Substitutions in a minibinder against biotin ligase

The target is biotin--[biotin carboxyl-carrier protein] ligase from Bacilli.

Target sequence: MNDKLEKSIILQKNPWLTDVKIVAESESTQKDAKLDGQENCLYLTERQNKTYGRFGRQYFAAPSGGIYMSLSLKPKVELEKLPEFTLLTGAAIVSAIEKLTDKKPQIKWVNDIYLDDKKFVGILAETSLNPTQEAQVIIGVGINFSISQFPTEIEERATSLFYNEQANISRSELIAKIWSEFHRLSEGSFFEIYKSHSFILGKQVEFVQSGQTFSGRATDLTPKGELIVNLDNGQQKILSSGEISLKKWT

Starting binder sequence: QFISISSNKTIEEYKKPIYEFKDKEDKLKIAKAILKVNPVIILDEEGDREKLLKEFEELIKEIEKS

Folding the sequences together gives this model.
């Protein structure tokens, strides 16, 4: 594979980044970002040994054909005005892909992106605070870019942006576009992009709280990106996070 | 020091590091800050915002009494 990560391509299109740090191999770019902590710095690896999703679950990380990156931010706005970084990042990714390709990615609330009903992107935004209310944000993104072989356990649910086809863009070009869209959308409006790509709206979903299974129709997102579910019993629940399952695909 | 306030933890796992601050005032500041950033916080596996708010309000009262 001749698709080597090139930091100059990324930095040239993203002058707001202080650096792009690329290593040949890492256990986790999320850990690399936490340890180094440079403001507006992107951490990349050619190969990642582990990928962590929400709730501590490990996901498959391919030996080649993936993108594994983490962005370190130190936002200087009031805490009440921090954007929901998971939603912003999701909007940036789908916008970048639609601008660079003819693909039509879709978002599964909160942090997963799908193509052809299979997942190819995971997002993990971690926010930390200190007592003086300074924020540190580490945004991790894993993308199956051109991975063609998945473990049997997940092959029916996983795909790549360029699955069994030749990519017409490099990984560095996609990365550069994602973070330029992130920056642009951070200064504007990203909510309608996120919402318009959220394929679960209007669908019957299930979720679990305190050991109880709830079922209802996912009807909308609040302005802050929480999922509104009209339960079958007539009550409404608003979810700030969690994992939902589609009950019916229609 | 910094305490994580977003996803991948239970409510109890978010509360535990707050107790490790030595200064009562710092404990209160960070616990109250979590309530302010609700729009950007994905704190718990189940996404039960009402439970989260109640647990942190109770934590603040406990710290104030200590």
């Amino acid at each position: 594979m001749n698709d080597k990560l090139e930091k100059s391509i990324i930095l040239q299109k993203n002058p707001w980044l202080t650096d792009v740090k690329i290593v040949a191999e890492s256990e986790s770019t999320q850990k690399d970002a936490k340890l180094d902590g440079q403001e507006n710095c992107l951490y990349l690896t050619e190969r990642q040994n582990k990928t962590y999703g929400r709730f501590g679950r490990q996901y498959f990380a391919a030996p080649s054909g993936g993108i594994y990156m983490s962005l370190s931010l130190k936002p200087k706005v009031e805490l009440e005005k921090l954007p929901e970084f998971t939603l912003l990042t999701g909007a940036a990714i789908v916008s970048a892909i639609e601008k660079l390709t003819d693909k039509k990615p879709q978002i599964k609330w909160v942090n997963d992106i799908y193509l052809d009903d299979k997942k190819f992107v995971g997002i993990l935004a971690e926010t930390s605070l200190n007592p003086t209310q300074e924020a540190q944000v580490i945004i991790g993104v894993g993308i199956n870019f051109s991975i063609s072989q998945f473990p049997t356990e997940i092959e029916e649910r996983a795909t790549s942006l360029f699955y069994n086809e030749q990519a017409n863009i490099s990984r560095s070009e996609l990365i550069a576009k994602i973070w330029s869209e992130f920056h642009r959308l951070s200064e504007g409006s990203f909510f309608e992009i996120y919402k318009s790509h959220s394929f679960i709206l209007g669908k019957q979903v299930e979720f679990v709280q305190s050991g109880q299974t709830f079922s209802g129709r996912a009807t909308d997102l609040t302005p802050k990106g929480e999922l509104i579910v009209n339960l079958d019993n007539g009550q409404q629940k608003i979810l700030s996070s969690g994992e939902i399952s589609l009950k019916k695909w229609t | 020091q910094f305490i994580s306030i977003s996803s991948n933890k239970t409510i109890e796992e978010y509360k535990k590091p707050i107790y490790e601050f030595k200064d009562k005032e710092d404990k209160l500041k960070i616990a109250k800050a979590i309530l302010k950033v609700n729009p950007v916080i994905i704190l718990d596996e189940e996404g039960d915002r009402e439970k989260l708010l109640k647990e942190f309000e109770e934590l603040i009262k406990e710290i104030e009494k200590s």

All the structures and effects on binding described here came from a structure prediction model, and none was measured in a laboratory.

The first variant, F2W/L43W, was predicted to bind more tightly than the starting design. Both positions lie in binder loops. F2 had rested against target residues S128, L129, N130, E134 and Q136, and tryptophan kept these while reaching A135 as well. L43 had only grazed the target's S241, whereas W43 lay against both S241 and R54. Larger rings plausibly covered more surface at each site, although their contributions could not be separated. This variant became the reference, the design on which further substitutions were made and against which they were judged.

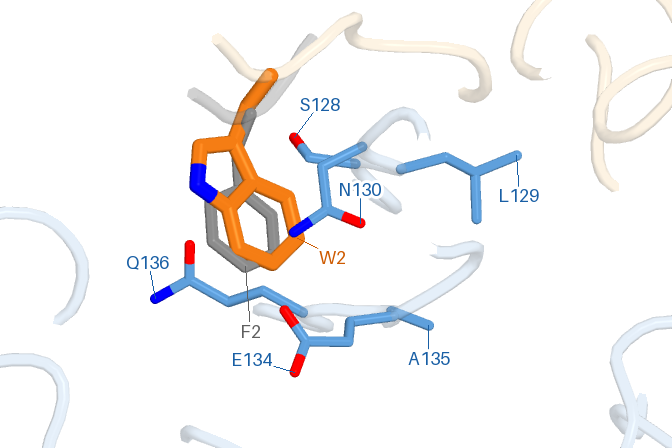
F2W is shown with the old side chain in gray, the new one in orange, and target residues S128, L129, N130, E134, A135 and Q136 in blue. The close-ups each come from a single predicted structure, whose polar contacts are dashed; some don't hold up in repeat predictions, and the text doesn't count them.

N8H/F21W was predicted to bind much more weakly and was dropped. In the reference, the binder's loop residue N8 touched target F55 and hydrogen bonded to the backbone of F55 and G56, while its loop residue F21 leaned on target P131. The variant could not be placed reliably on the target, so there were no new contacts to interpret, and either substitution could have been responsible.

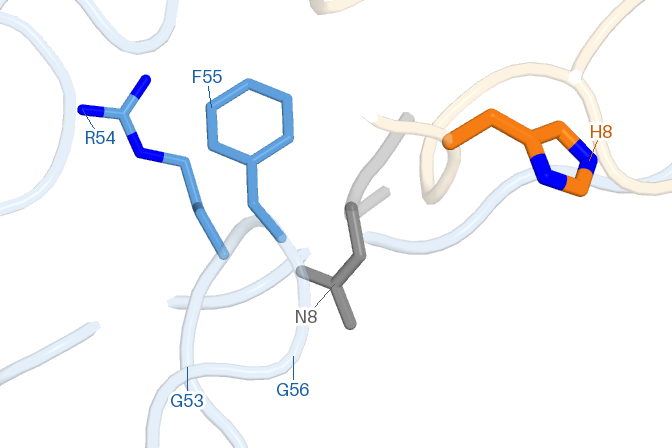
N8H is shown with target residues G53, R54, F55 and G56.

With E46S, predicted binding was essentially unchanged, and the reference kept E46. This loop glutamate had lain against target Q209 and made hydrogen bonds with Q209 and S210, while serine only brushed them. Those interactions apparently added little, perhaps because water competes well for polar groups at a protein surface.

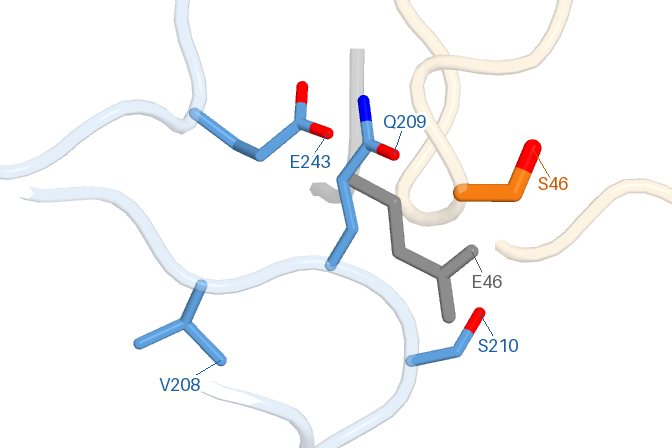
E46S is shown with target residues V208, Q209, S210 and E243.

The loop substitutions I5V/S6T weakened predicted binding and were not kept. Like isoleucine, V5 paired its backbone with target T127 and touched T127 and L129. T6 retained a hydrogen bond to the target's T127 backbone and met E126, but lacked serine's bonds to the A125 backbone and the T127 side chain. The binder also shifted, separating its N38 from target K224 and its V40 from target E226. Threonine's extra methyl group may have fitted poorly, though the shorter valine could also have contributed.

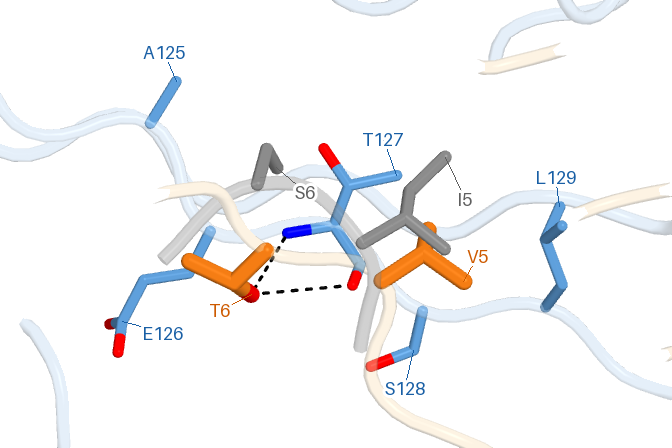
I5V/S6T is shown with target residues A125 through L129.

K29N/V40L was predicted to bind more tightly and became the reference. In the binder's second helix, K29 had simply rested on target P131. Asparagine kept that contact, hydrogen bonded to the P131 backbone, and used its own backbone to bond with target Q133. In the following loop, L40 met the same target residues as valine had: E84, G225, E226 and S240. The new polar contacts, a fuller fit by leucine, or both may have outweighed the hydrogen bonds lost between binder S6 and target A125 and between binder G47 and target S240.

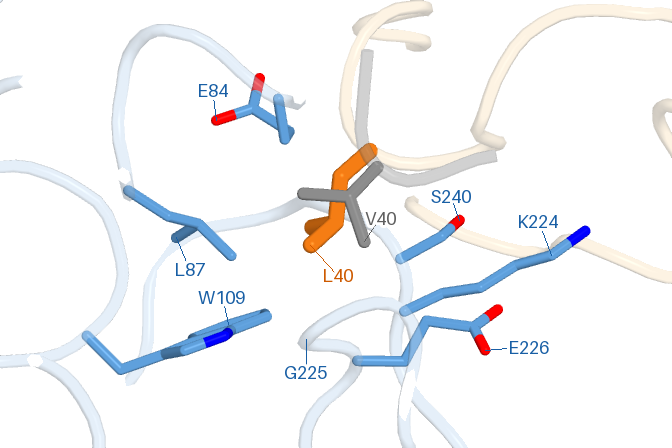
V40L is shown with target residues E84, L87, W109, K224, G225, E226 and S240.

For S6Y, the prediction was much weaker binding, so serine stayed. Tyrosine still touched target E126 but made no hydrogen bond to the T127 backbone. Farther away, binder N38, I41 and W43 lost their respective contacts with target K224, E84 and L124. Serine holds its hydroxyl close to the main chain, where it can reach a neighboring strand, and a bulky ring probably could not be accommodated in the same way.

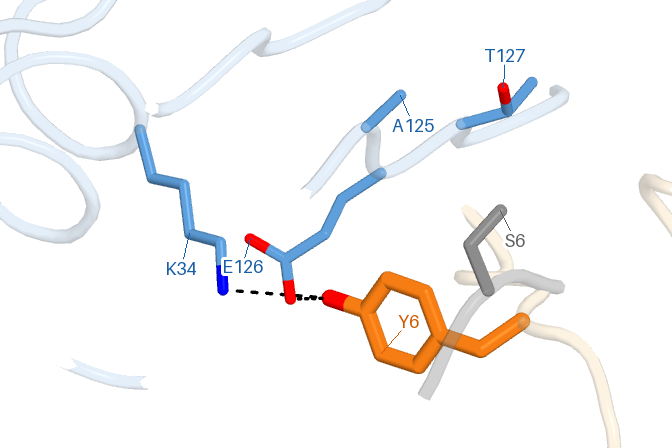
S6Y is shown with target residues K34, A125, E126 and T127.

S4I/F21Y was predicted to bind far more weakly and was set aside. Binder loop position 4 only skimmed the target strand around T127 and S128, whether it held serine or isoleucine. Y21 lacked the steady contact that phenylalanine had made with target P131. The binder moved, and its I41 and G47 lost their interactions with target L82 and Q209, respectively. The local contacts did not reveal which substitution caused the movement.

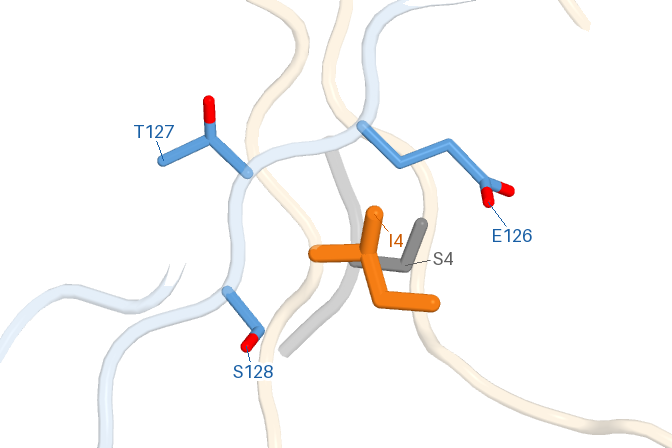
S4I is shown with target residues E126, T127 and S128.

N38G/L40I gave much weaker predicted binding, leaving the reference as it was. The binder's loop residue N38 had touched target E84 and K224 and hydrogen bonded to the K224 backbone, while glycine made no lasting contact. I40 left leucine's site for target P83 and a backbone bond with G242. The repositioned binder found some new contacts, but its I5 and S6 lost interactions along target E126 and T127. Glycine's flexibility and isoleucine's branching near the backbone could each have reshaped the loop.

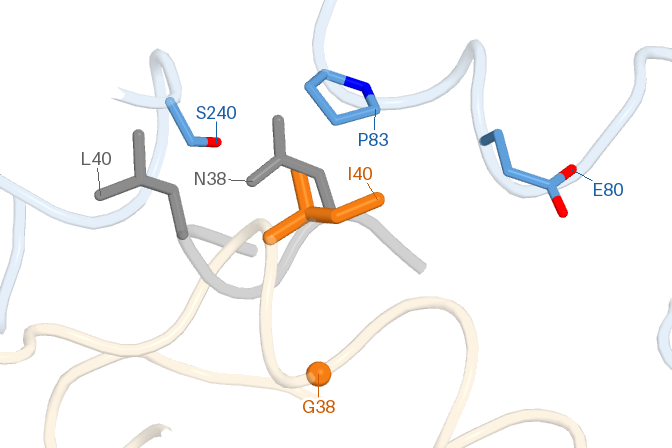
N38G/L40I is shown with target residues E80, P83 and S240, with the old binder superimposed on the new pose.

The G47D variant was predicted to bind much more weakly and was discarded. The loop glycine had hydrogen bonded through its backbone to target Q209, whereas aspartate found no stable partner. The binder settled differently, with its P39 bonding to target G242, its L40 meeting target L82 and P83, and its S6 leaving target E126 and T127. Glycine can adopt backbone angles that are strained for other residues, and this loop may have depended on that freedom.

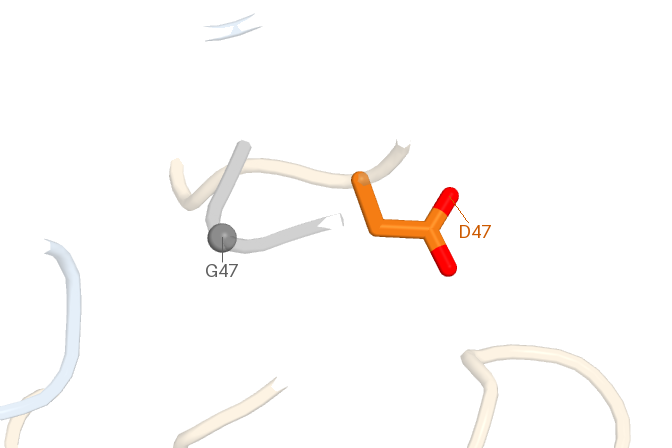
G47D is shown with the old binder superimposed on the new pose.

P39L/D44T sharply weakened predicted binding and was not carried forward. Binder loop position 39 made only glancing contact before and after. D44 had hydrogen bonded to target S241 through both backbone and side chain, but T44 merely grazed target F55. The binder shifted, its S7 engaging target F55 while its S6 lost hold of target E126 and T127. Losing proline's rigidity, aspartate's hydrogen bonds, or both could explain the result.

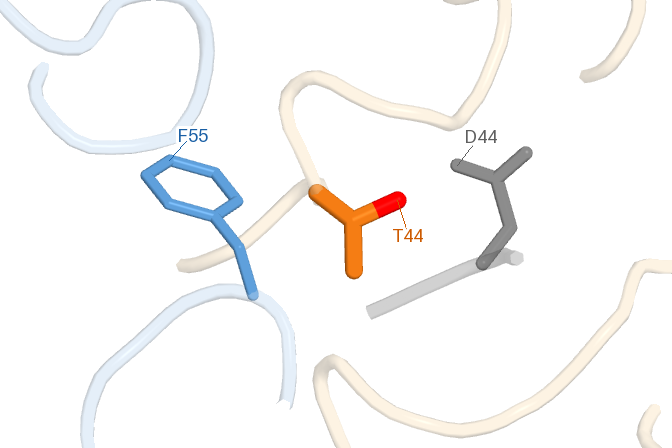
D44T is shown with target residue F55, with the old binder overlaid on the new pose.

L40S was predicted to bind more weakly, so leucine remained. It had nestled among target E84, G225, E226 and S240, whereas serine made only faint contact with E84, K224 and S240. Its binder neighbors N38 and I41 also lost their respective contacts with target K224 and L82. Even a site lined with glutamates offers nonpolar surface along their side chains, and serine was probably too small and polar to cover it.

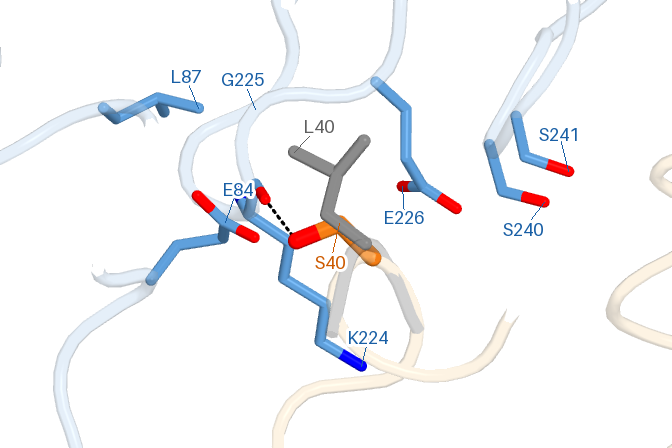
L40S is shown with target residues E84, L87, K224, G225, E226, S240 and S241.

Weaker binding was predicted for D44R, and it was not adopted. Arginine gave up aspartate's hydrogen bonds to target S241 and only brushed S240. Binder V37 traded target L79 for L129, and binder P39 gained target K224, but binder S6 again lost target E126 and T127. This single substitution showed that position 44 mattered in its own right, possibly because a short hydrogen bond acceptor suited the serine opposite it better than a long, positive side chain.

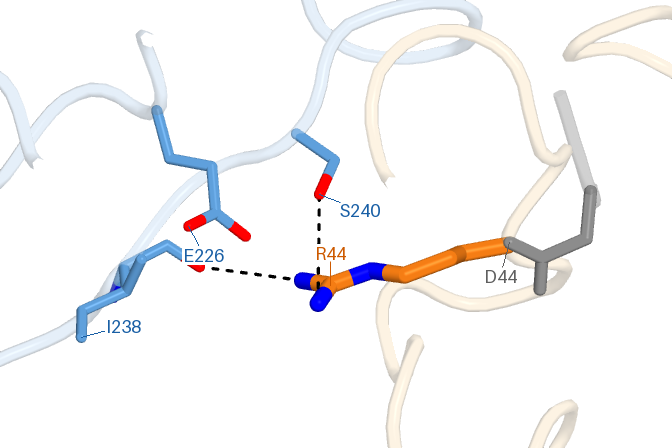
D44R is shown with target residues E226, I238 and S240, with the old binder overlaid on the new pose.

F21L/K27R was predicted to bind about as tightly as the reference, which was retained. L21 lost phenylalanine's contact with target P131, and position 27 in the binder's second helix had no consistent target contact with either side chain. Binder R49 gained target S240, while a few contacts elsewhere lapsed. The ring at position 21 therefore looked dispensable, suggesting that its lost contact alone did not account for the S4I/F21Y result.

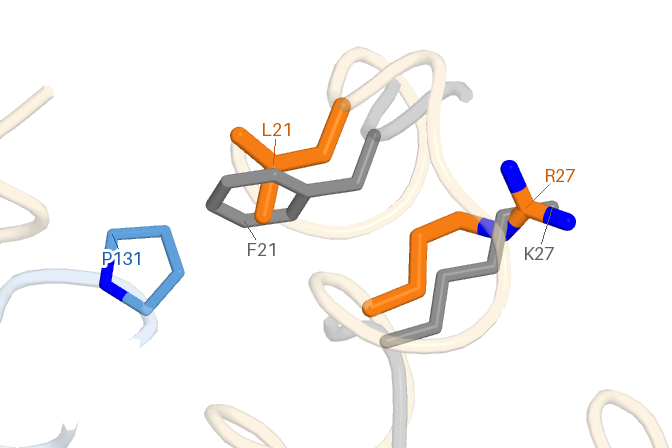
F21L/K27R is shown with target residue P131.

With W2L, the binder was predicted to bind far more weakly, and tryptophan was kept. Leucine still reached target S128 and N130 but no longer covered L129, E134, A135 or Q136. Elsewhere, binder R49 gained target S240 and binder N38 lost its packing against target K224. Hydrophobic character alone seemed insufficient at position 2. Phenylalanine and tryptophan had both spanned the two target strands here, which suggests that the patch suited a broad, flat ring.

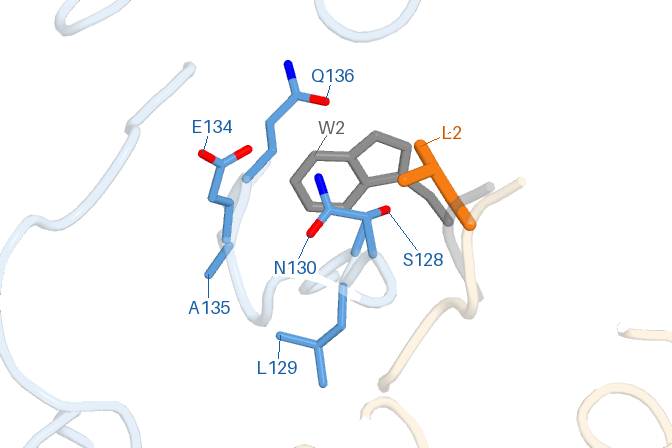
W2L is shown with target residues S128, L129, N130, E134, A135 and Q136.

D26G led to weaker predicted binding and was dropped. Aspartate, in the binder's second helix, had rested against target P131, which glycine scarcely reached. Binder N29 and K36 also lost their packing against target P131 and Q133, respectively. Since glycine both removes a side chain and tends to destabilize helices, it may have loosened this whole face of the helix.

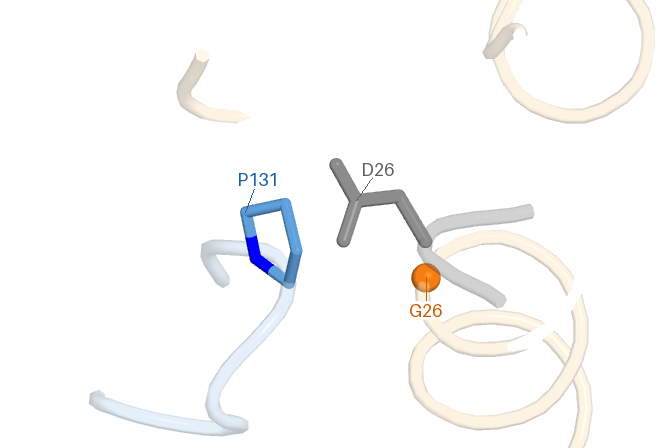
D26G is shown with target residue P131.

I41M was predicted to bind more tightly and became the reference. The loop isoleucine had contacted target L82, E84 and T127. Methionine kept E84 and T127 and exchanged L82 for F85, while binder V37 gained a contact with target L129. The longer, unbranched side chain probably reached F85 more easily, and methionine's sulfur often sits favorably against aromatic rings.

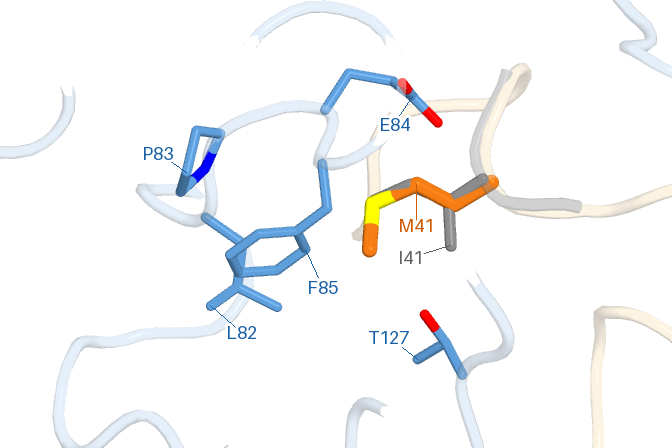
I41M is shown with target residues L82, P83, E84, F85 and T127.

The best design overall carried F2W/K29N/V40L/I41M/L43W. It was predicted to bind much more tightly than the starting design, and its interface was modelled with confidence.

Final binder sequence: QWISISSNKTIEEYKKPIYEFKDKEDKLNIAKAILKVNPLMIWDEEGDREKLLKEFEELIKEIEKS

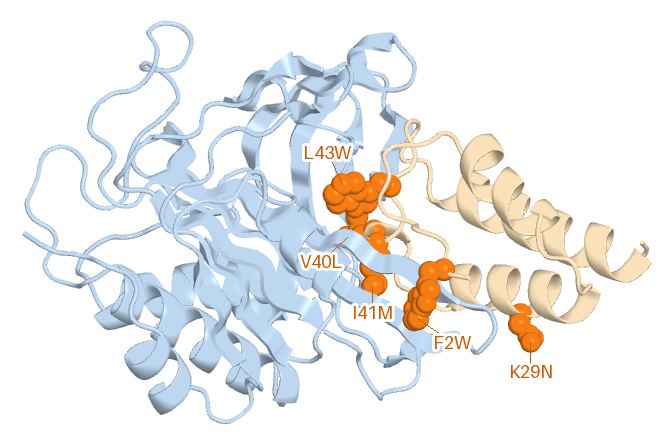
The whole final complex is shown with the target in pale blue, the binder in pale orange, and the side chains that differ from the start as orange spheres.

The predictions favored a binder that ran alongside the target's E126 to L129 strand, with backbone pairing from binder I3 and I5, a small hydrogen bonding serine at position 6, and a large aromatic ring at position 2. They also favored a hydrophobic loop, with leucine at binder position 40 among target E84, W109, G225, E226 and S240, and methionine at binder position 41 against target F85. The binder's second helix met target P131 through the short polar side chains of D26 and N29, although N29, like L40 and W43, was only introduced as part of a pair.

Farther along the binder, the predictions favored keeping aspartate at 44 beside target S241 and glycine at 47 beside target Q209, while E46S and F21L/K27R were tolerated. The clearest things to avoid were a smaller aliphatic residue at binder position 2, a bulky ring at 6, glycine at 26, a small polar residue at 40, arginine at 44 and aspartate at 47. Every variant that shifted the binder's overall placement was predicted to bind more weakly, even when it made new contacts.